# Antibody substitutions against a DUF1573 domain

A glutamate on a strand of the target sits at the heart of this binding site, where antibody residues reach both its side chain and its backbone. The target is a DUF1573 domain-containing protein from Prevotellaceae, possibly just one domain of it, and the binder is an antibody Fv. All structures and effects described here are computed predictions, unverified by measurement.

Target sequence: MMSKKVLFFLMCCAIFTASCSEKKKELTPGERMEAEYKYDKLPDSKKSKIKFLKYEHDFGKVGSKKLQKVRFDFQNIGKSPLILHDVHGYCGCIEASFSKTPIMPGKKGSIIITYDGKGSVIGSFNKEIVVNSNASNKYISLFVKGVNQ

Starting antibody: VH: EVQLVESGAEVKKPGASVKVSCKASGYTDDYYYTHWVRQAPGQRLEWMGWINFYSGNQKYSQKFQDRVTITRDTSASTAYMELSSLRSEDTAIYYCARTPIPVGRSLGDPDDGFEFYWGQGTLVTVSS VL: QSALTQPASVSGSPGQSITISCTGTSSDIGGYNSFSWFQQHPGKAPKLMLYDVSKRPSGVSSRFSGSKSGNTASLTISGLQAEDEADYYCSSTGHRPILVFGGGTKLTVL

Predicted complex (target, then binder):
């Protein structure tokens, strides 16, 4: 007969292993929606808060047909899990990839923006990207700039 | 303090176009959205679209996207809204409105404030 | 196209408190903390009365207060006065930074 301490230890290890493995994976859209609703109800002082290291990036002179990429790193400086709802631009020239896992208080995440100058006119560009989250600072604008050649 | 001053009233025939201007004064940075919102007689406020004054990006409501063009001239601190193919039901007051772009800011932070400015409105009358 | 639902009208007597509701759809979680309220007198541009559910801009009377429960924001006007007779609109920034307006509520002071 296994001792209750050994059975408890085995159950904790199994639960911990399963939870740890699953929690490192991206949330599904439904799981993100559920978690967003939970944390969005908090008073602002208890919500997550997103802070970026920079809010814009200048690619400089951009050659035709070369993709340009930039990473925008951010930190959750608030008190609850940060969940990004959406990251989007306003033209087909912008693609966004963003952290789909909850970012815990004090932890960091990233957004990768890809600019493909295809179909763009020659000259200066300035493209807005909107970050929407469950944070108290709900909307944040980022910008990518440059000169199409 | 920011003021938004719109161009004067317009009388148009069906099928024409109208272009309303909205000049900002009393503020020098470009970190704001200029919205266009209309109100037909006795009707609710209806959002038409916006321009990001800093970047020049636009967003249009689905209802108006085929007929509205929003532009800006940064040197004149002025935004424009052009509505084409006018109909009698386009008779309305057209407002511009300004909201801040959240660049390095927290929307809803009391220390940062939230400013929502309206122009005085431009009456556009479309009549046969 | 998220819609905000308001009652068409509400009435009260001078000195009473009244409440105007504004209900958002459940499909836009981003609307919860960005509710704003506008007052519009006839022939005038709208005036911002509350933002972020309950925050008052400078110069707005403390008689105007706001709250939220679930998907419903509420504007409460205490100590109702004749000059409070106006149309009241709620507004929300859905999950994108666009403006969604309610249908408006006519407040009559009897």
């Amino acid at each position: 007969m296994m001792s209750k301490k050994v059975l408890f230890f085995l159950m904790c290890c199994a639960i911990f292993t399963a939870s740890c493995s699953e929690k490192k994976k991206e949330l599904t859209p439904g799981e993100r929606m559920e978690a967003e609703y939970k944390y969005d109800k908090l008073p602002d002082s208890k919500k997550s808060k997103i802070k970026f290291l920079k809010y814009e990036h200048d690619f400089g002179k951009v050659g035709s047909k070369k993709l340009q990429k930039v990473r925008f790193d951010f930190q959750n400086i608030g008190k609850s899990p940060l969940i990004l709802h959406d990251v989007h631009g306003y033209c087909g020239c912008i693609e966004a990839s963003f952290s789909k896992t909850p970012i815990m208080p004090g932890k960091k995440g990233s957004i990768i923006i890809t600019y493909d100058g295809k179909g763009s006119v020659i000259g200066s560009f300035n493209k807005e990207i909107v970050v929407n989250s469950n944070a108290s600072n709900k909307y944040i604008s980022l910008f990518v700039k440059g000169v199409n050649q | 303090e920011v003021q938004l001053v719109e161009s004067g009233a317009e009388v148009k025939k069906p099928g024409a176009s109208v272009k309303v201007s909205c000049k900002a004064s009393g503020y020098t940075d470009d970190y704001y959205y200029t919205h266009w919102v209309r109100q037909a007689p006795g009707q609710r406020l209806e959002w038409m679209g916006w321009i990001n004054f800093y970047s020049g990006n636009q967003k249009y409501s689905q209802k108006f996207q085929d007929r509205v063009t929003i532009t800006r001239d940064t040197s004149a601190s002025t935004a424009y809204m052009e509505l084409s193919s006018l109909r009698s039901e386009d008779t309305a007051i057209y407002y511009c409105a300004r909201t801040p772009i959240p660049v390095g800011r927290s929307l809803g932070d009391p220390d940062d404030g939230f400013e929502f400015y309206w122009g005085q409105g431009t009456l556009v009358t479309v009549s046969s | 196209q998220s819609a905000l639902t308001q009652p068409a009208s509400v009435s009260g007597s001078p000195g009473q408190s009244i409440t105007i509701s504004c209900t958002g759809t459940s499909s836009d979680i981003g609307g919860y903390n960005s509710f704003s309220w506008f007052q519009q007198h006839p022939g005038k541009a709208p005036k911002l009365m509350l933002y972020d559910v309950s925050k008052r801009p400078s110069g707005v009377s403390s008689r105007f207060s706001g709250s939220k429960s679930g998907n419903t924001a509420s504007l409460t006007i205490s100590g109702l006065q004749a000059e409070d007779e106006a149309d009241y609109y709620c507004s929300s920034t859905g999950h994108r930074p666009i403006l969604v307006f309610g249908g408006g509520t006519k407040l009559t002071v009897l």

Numbering is sequential along each chain, and antibody residues are marked VH or VL. The glutamate is target Glu128, held at the outset by VH Tyr33, Asn52 and Asn57. Each variant is built on and compared with the template, the best design so far.

## VH Trp50Ile and VH Tyr54Trp

With VH Trp50Ile and VH Tyr54Trp, predicted binding is much weaker. In the template, VH Trp50 lies against target Tyr90, while VH Tyr54 hydrogen-bonds to target Glu56 and Lys145 and rests on Phe143. The variant has no reliable modelled position on the target. Isoleucine gives up a broad aromatic face and tryptophan lacks the hydroxyl, so either could be responsible. The template stays.

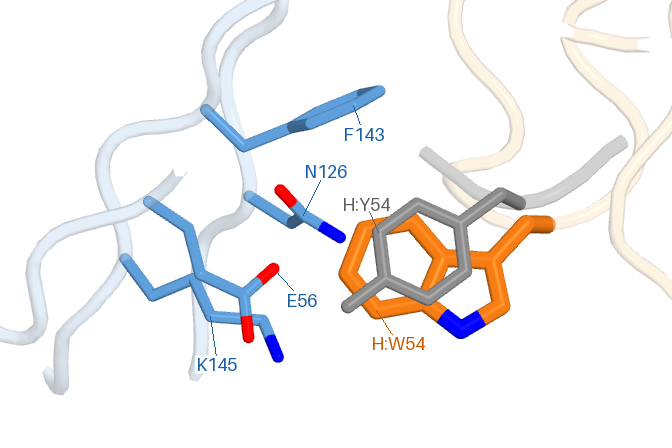
VH Tyr54Trp overlaid on the template's pose near target Glu56, Asn126, Phe143 and Lys145, with the old side chain gray, the new one orange and target residues blue. These views use one predicted model apiece and draw its polar contacts as dashes; the text counts only contacts that most of the models share.

## VL Gly31Arg and VL Tyr32His

Computed binding goes up with VL Gly31Arg and VL Tyr32His. VL Gly31 has no lasting contact, whereas arginine is long enough to lie against Tyr37 on a target helix. VL His32 gives up the tyrosine's packing on target Asp40 without a steady replacement. The new contact may outweigh the lost one, but neither substitution is tested alone. Both enter the template.

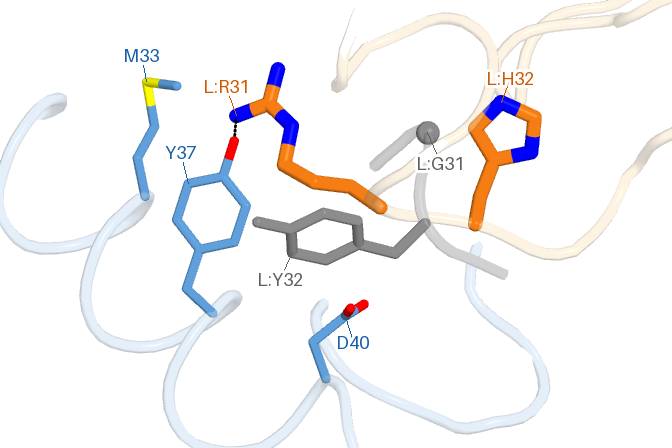
VL Gly31Arg and VL Tyr32His with target Met33, Tyr37 and Asp40.

## VH Tyr54Leu and VL Ser26Arg

Pairing VH Tyr54Leu with VL Ser26Arg is computed to be strongly unfavorable. VL Ser26 has no regular partner on the target, but VH Tyr54 engages target Glu56, Lys145 and Phe143, and here also bonds to Asn126 through its backbone. The variant's placement is too uncertain to assign contacts. Leucine's lack of a polar tip is a plausible cause, and both substitutions are dropped.

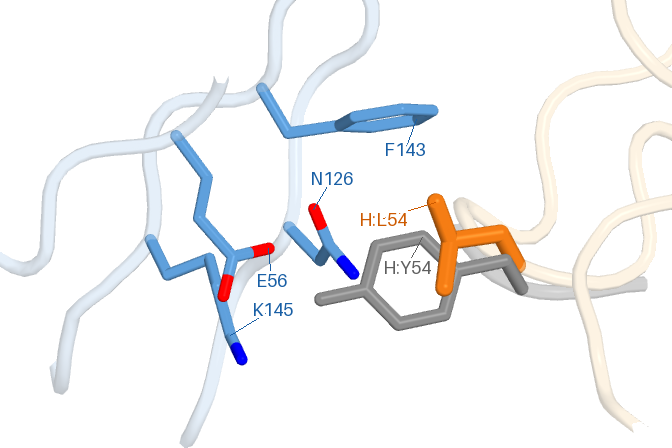
VH Tyr54Leu overlaid on the template's pose near target Glu56, Asn126, Phe143 and Lys145.

## VH Asn52Arg and VL Ser26Leu

The variant with VH Asn52Arg and VL Ser26Leu has a much weaker modelled interaction. VH Asn52 hydrogen-bonds to target Glu128, while VL Ser26 makes no consistent contact. Arginine complements glutamate in charge, but may be too long for a space that suits asparagine. No dependable complex emerges to check this, and the template is kept.

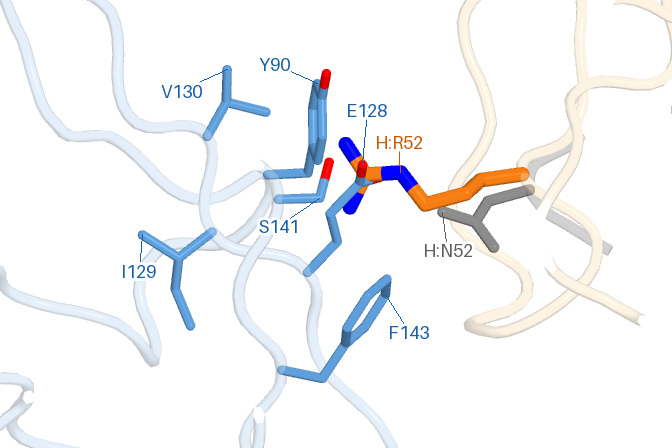
VH Asn52Arg overlaid on the template's pose near target Tyr90, Glu128, Val130, Ser141 and Phe143.

## VH Asn57Asp

VH Asn57Asp makes predicted binding much stronger. Aspartate keeps the asparagine's hydrogen bond to the backbone of target Glu128 and also packs against target Tyr90. A carboxylate is a good acceptor for a backbone NH, which may help. However, it also sits near the like charge of Glu128, so the contacts do not fully explain the size of the gain. VH Asp57 joins the template.

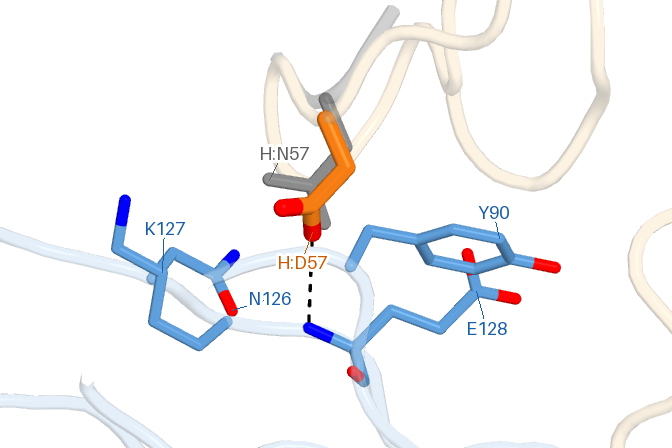
VH Asn57Asp with target Tyr90, Asn126, Lys127 and Glu128.

## VH Leu107Pro and VL Thr93Leu

When VH Leu107Pro accompanies VL Thr93Leu, computed binding goes down sharply. VH Leu107 has no steady contact and VL Thr93 only grazes target Tyr139, yet the variant finds no trustworthy pose. The contacts offer little explanation, although proline restricts the backbone and could reshape CDR-H3. Neither substitution is retained.

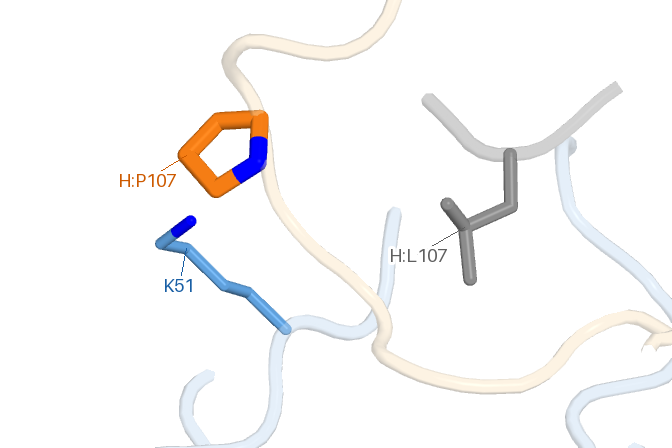
VH Leu107Pro overlaid on the template's pose near target Lys51.

## VH Gly104Ala and VH Leu107Pro

Together, VH Gly104Ala and VH Leu107Pro are computed to be very unfavorable. Neither original residue touches the target consistently, and the variant again cannot be placed with confidence. Both substitutions reduce backbone freedom in CDR-H3, but the proline, shared with the previous variant, is the likelier suspect. The template is unchanged.

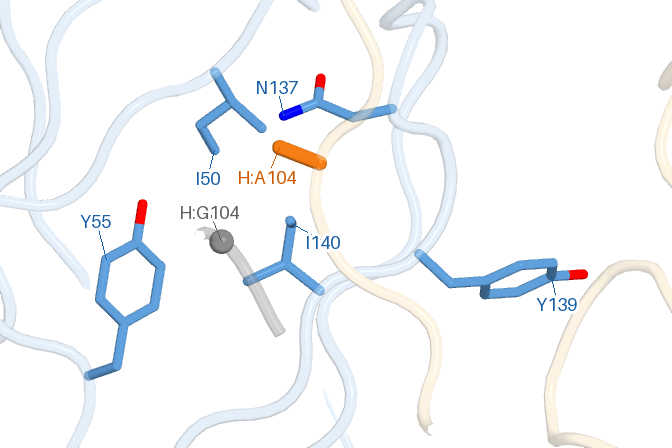
VH Gly104Ala overlaid on the template's pose near target Ile50, Tyr55, Asn137, Tyr139 and Ile140.

## VH Gly104Ala and VL Ser34Asp

Predicted binding stays about level with VH Gly104Ala and VL Ser34Asp. Neither position has a steady contact in the template. Now VH Ala104 meets target Tyr55, while VL Asp34 forms a salt bridge with target Lys138 and both hydrogen-bonds to and packs against Tyr139. The cost of removing water from a charged group may offset these additions. The template stays, but alanine's tolerance here adds to the suspicion of VH Pro107.

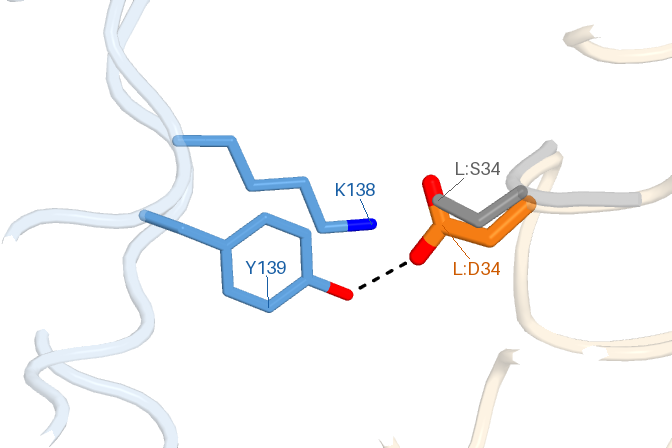
VL Ser34Asp with target Lys138 and Tyr139, the template overlaid on the variant's pose.

## VH Tyr33Val

With VH Tyr33Val alone, the modelled interaction gets much weaker. The tyrosine lies against target Glu128 and hydrogen-bonds to it, whereas the valine variant has no well-defined binding pose. Valine is short and has no hydroxyl, so it probably cannot fill either role. VH Tyr33 is kept.

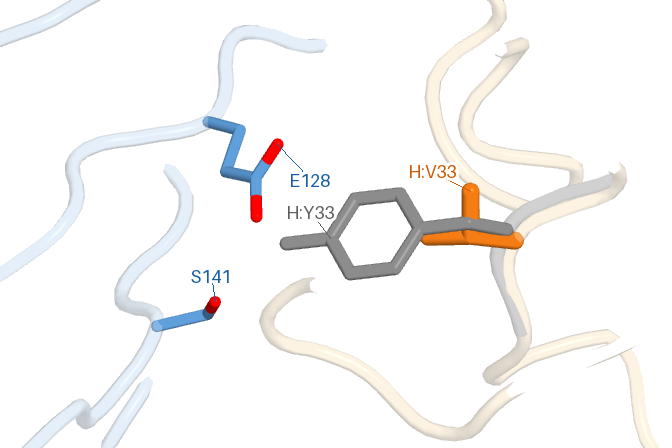
VH Tyr33Val overlaid on the template's pose near target Glu128 and Ser141.

## VH Tyr54Leu

On its own, VH Tyr54Leu makes computed binding go down steeply. Leucine still packs against target Phe143, but the hydrogen bonds to target Glu56 and Lys145 disappear, as does the backbone bond to Asn126. Hydrophobic contact alone appears insufficient, and this substitution could account for the earlier loss alongside VL Ser26Arg. The tyrosine stays.

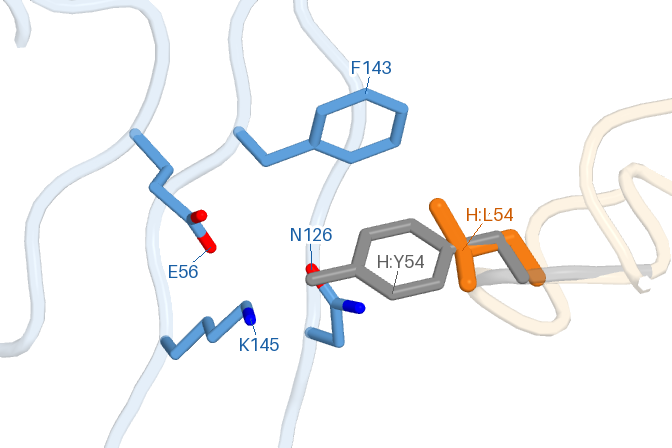
VH Tyr54Leu with target Glu56, Asn126, Phe143 and Lys145.

## VH Asn52Val and VH Ile101Leu

For VH Asn52Val with VH Ile101Leu, predicted binding is far weaker. VH Leu101 preserves the isoleucine's contact with target Phe143. VH Val52 presses against target Glu128 without the asparagine's hydrogen bond, and VH Tyr33 stops packing on that glutamate. VH Leu107 gains a contact with target Lys51. Replacing a carboxylate's polar partner with a nonpolar one is the likelier cause of the loss, though it is not isolated. The template is retained.

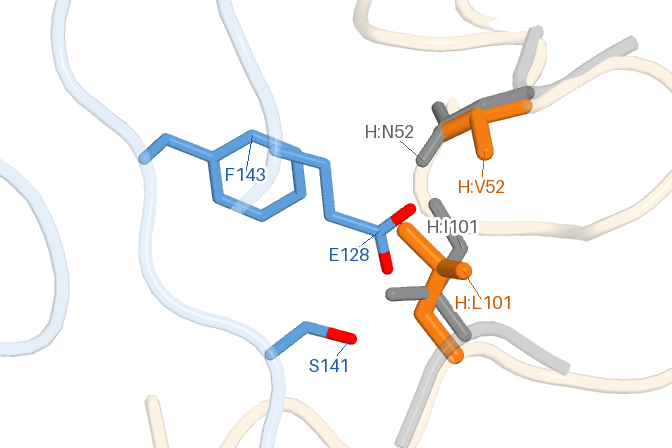
VH Ile101Leu and VH Asn52Val with target Glu128, Ser141 and Phe143.

## VH Tyr54Gln and VL Gly94Arg

Combining VH Tyr54Gln with VL Gly94Arg is computed to be highly unfavorable. The variant's pose is unreliable. Glutamine is polar but lacks the ring that VH Tyr54 sets against target Phe143, and may not reach Glu56 and Lys145. VL Gly94 bonds through its backbone to target Tyr139, an arrangement that a bulky arginine could disturb. Either may matter, and neither is carried forward.

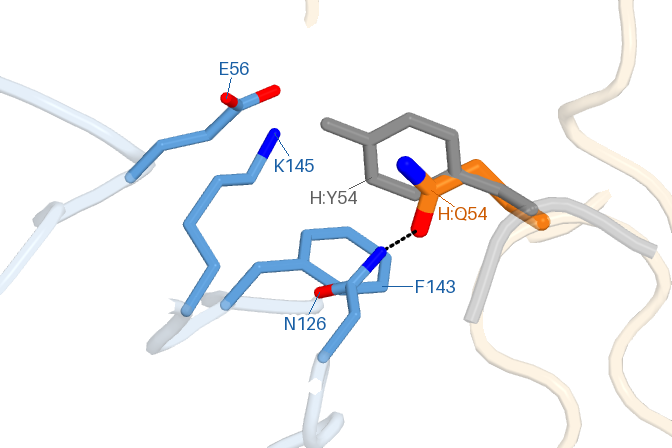
VH Tyr54Gln with target Glu56, Asn126, Phe143 and Lys145.

## VH Asp57Glu

After VH Asp57Glu, the modelled interaction gets far weaker. Glutamate holds neither the aspartate's bond to the target Glu128 backbone nor its packing on Tyr90. The antibody shifts, and VH Tyr54 loses its backbone bond to target Asn126. The charge is the same and the side chain just one methylene longer, which suggests that reach is critical. Aspartate remains.

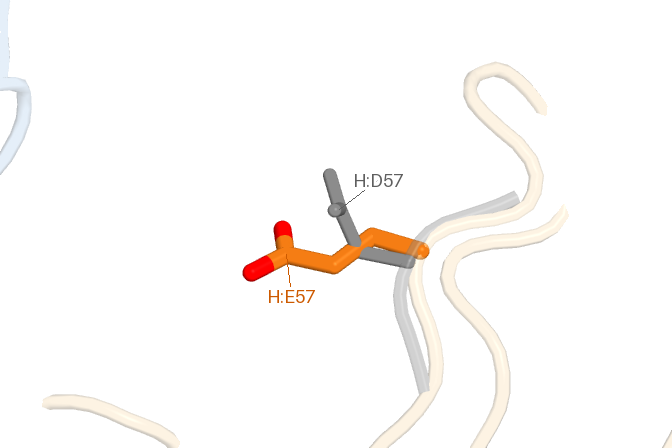
VH Asp57Glu, with the template overlaid on the variant's pose and no target residue close enough to draw.

## VH Arg105Thr and VL Pro97Leu

VH Arg105Thr and VL Pro97Leu make predicted binding stronger. VH Arg105 has no lasting contact, whereas VH Thr105 bonds through its backbone to target Tyr55. VL Pro97 only brushes target Tyr90, while leucine settles against target Val130 and Tyr139, a surface suited to a hydrophobic side chain. Neighboring VL Arg96 also gains packing on target His88 and a backbone bond to Tyr90. Either loop could supply the benefit, and both substitutions enter the template.

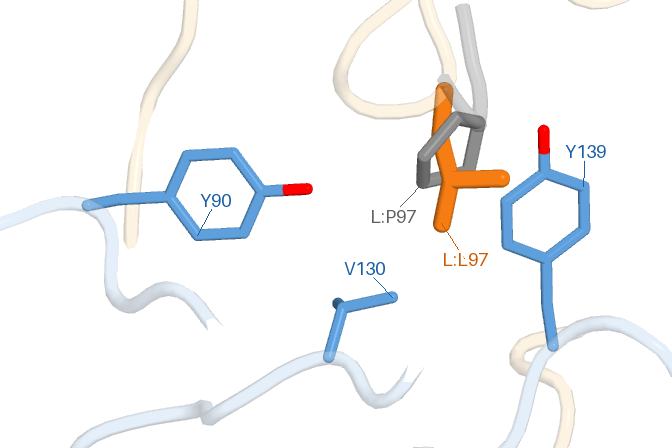
VL Pro97Leu with target Tyr90, Val130 and Tyr139.

## VL Arg31Gln and VL Ser34Met

Computed binding is essentially unchanged by VL Arg31Gln and VL Ser34Met. In this template, VL Arg31 lies against target Met33 and Tyr37 and forms a salt bridge with Glu34. Glutamine trades these for contact with target Asp40. VL Met34 packs on target Tyr139, which the serine scarcely reaches. A loss and a gain may cancel, or both may be small. The template stays.

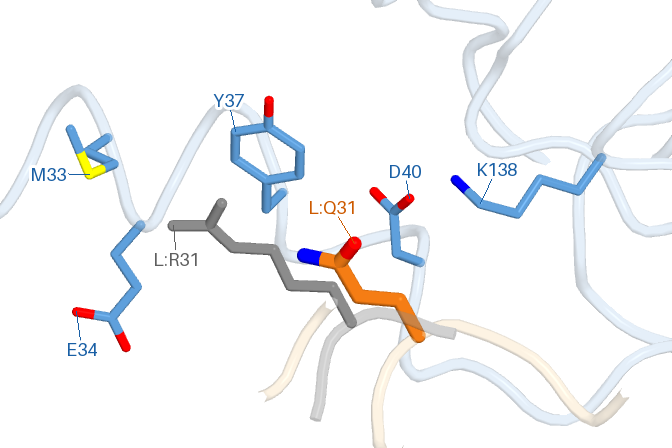
VL Arg31Gln with target Met33, Glu34, Tyr37, Asp40 and Lys138.

## VH Asp57Arg and VL His32Asn

With VH Asp57Arg and VL His32Asn, computed binding goes down markedly. Arginine removes the like-charge pairing with target Glu128 and still packs on Tyr90, but loses the bond to the Glu128 backbone. VL His32 by now rests against target Lys138, which asparagine only skims.

Elsewhere, VH Tyr31 gains contact with target Tyr55 and VH Tyr33 bonds to target Ser141. Against this, VH Lys59 and VL Arg96 lose their contacts with target Tyr90, and VH Pro102 stops packing on Ser141. The result fits a need for a short acceptor at VH 57, although the VL substitution may contribute. Neither is kept.

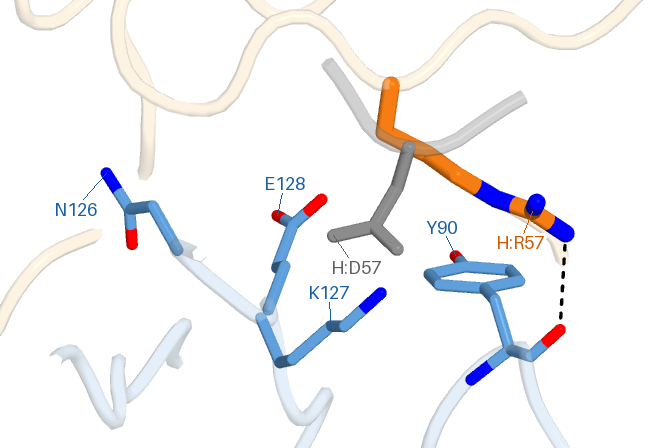
VH Asp57Arg with target Tyr90, Asn126, Lys127 and Glu128.

## What the target wants from a binder

The best design carries VH Asn57Asp, VH Arg105Thr, VL Gly31Arg, VL Tyr32His and VL Pro97Leu. Its interface is modelled with confidence, and its predicted binding is much stronger than that of the starting antibody.

Final antibody: VH: EVQLVESGAEVKKPGASVKVSCKASGYTDDYYYTHWVRQAPGQRLEWMGWINFYSGDQKYSQKFQDRVTITRDTSASTAYMELSSLRSEDTAIYYCARTPIPVGTSLGDPDDGFEFYWGQGTLVTVSS VL: QSALTQPASVSGSPGQSITISCTGTSSDIGRHNSFSWFQQHPGKAPKLMLYDVSKRPSGVSSRFSGSKSGNTASLTISGLQAEDEADYYCSSTGHRLILVFGGGTKLTVL

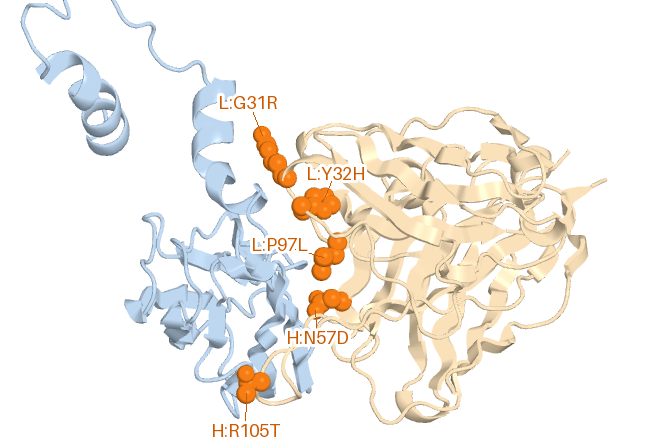
The final complex, with the target pale blue, the antibody pale orange and side chains that differ from the start as orange spheres.

The predictions favor closely fitted polar partners around target Glu128: tyrosine at VH 33 and probably asparagine at VH 52 for its side chain, and aspartate at VH 57 for its backbone. At VH 54 they favor tyrosine, whose ring meets target Phe143 while its hydroxyl reaches Glu56 and Lys145. The best design also keeps VH Trp50 against target Tyr90 and VH Pro102 along target residues 139 to 141.

Less certainly, because they arrive in pairs, the predictions favor leucine at VL 97 against target Val130 and Tyr139, threonine at VH 105 near target Tyr55, and arginine and histidine at VL 31 and 32. VL 31 and VL 34 appear to tolerate other side chains.

The predictions argue against aliphatic replacements for the interface tyrosines of VH, longer side chains at VH 57, and probably proline at VH 107. Near target Glu128, side-chain length and hydrogen-bond geometry seem a better guide than opposite charge.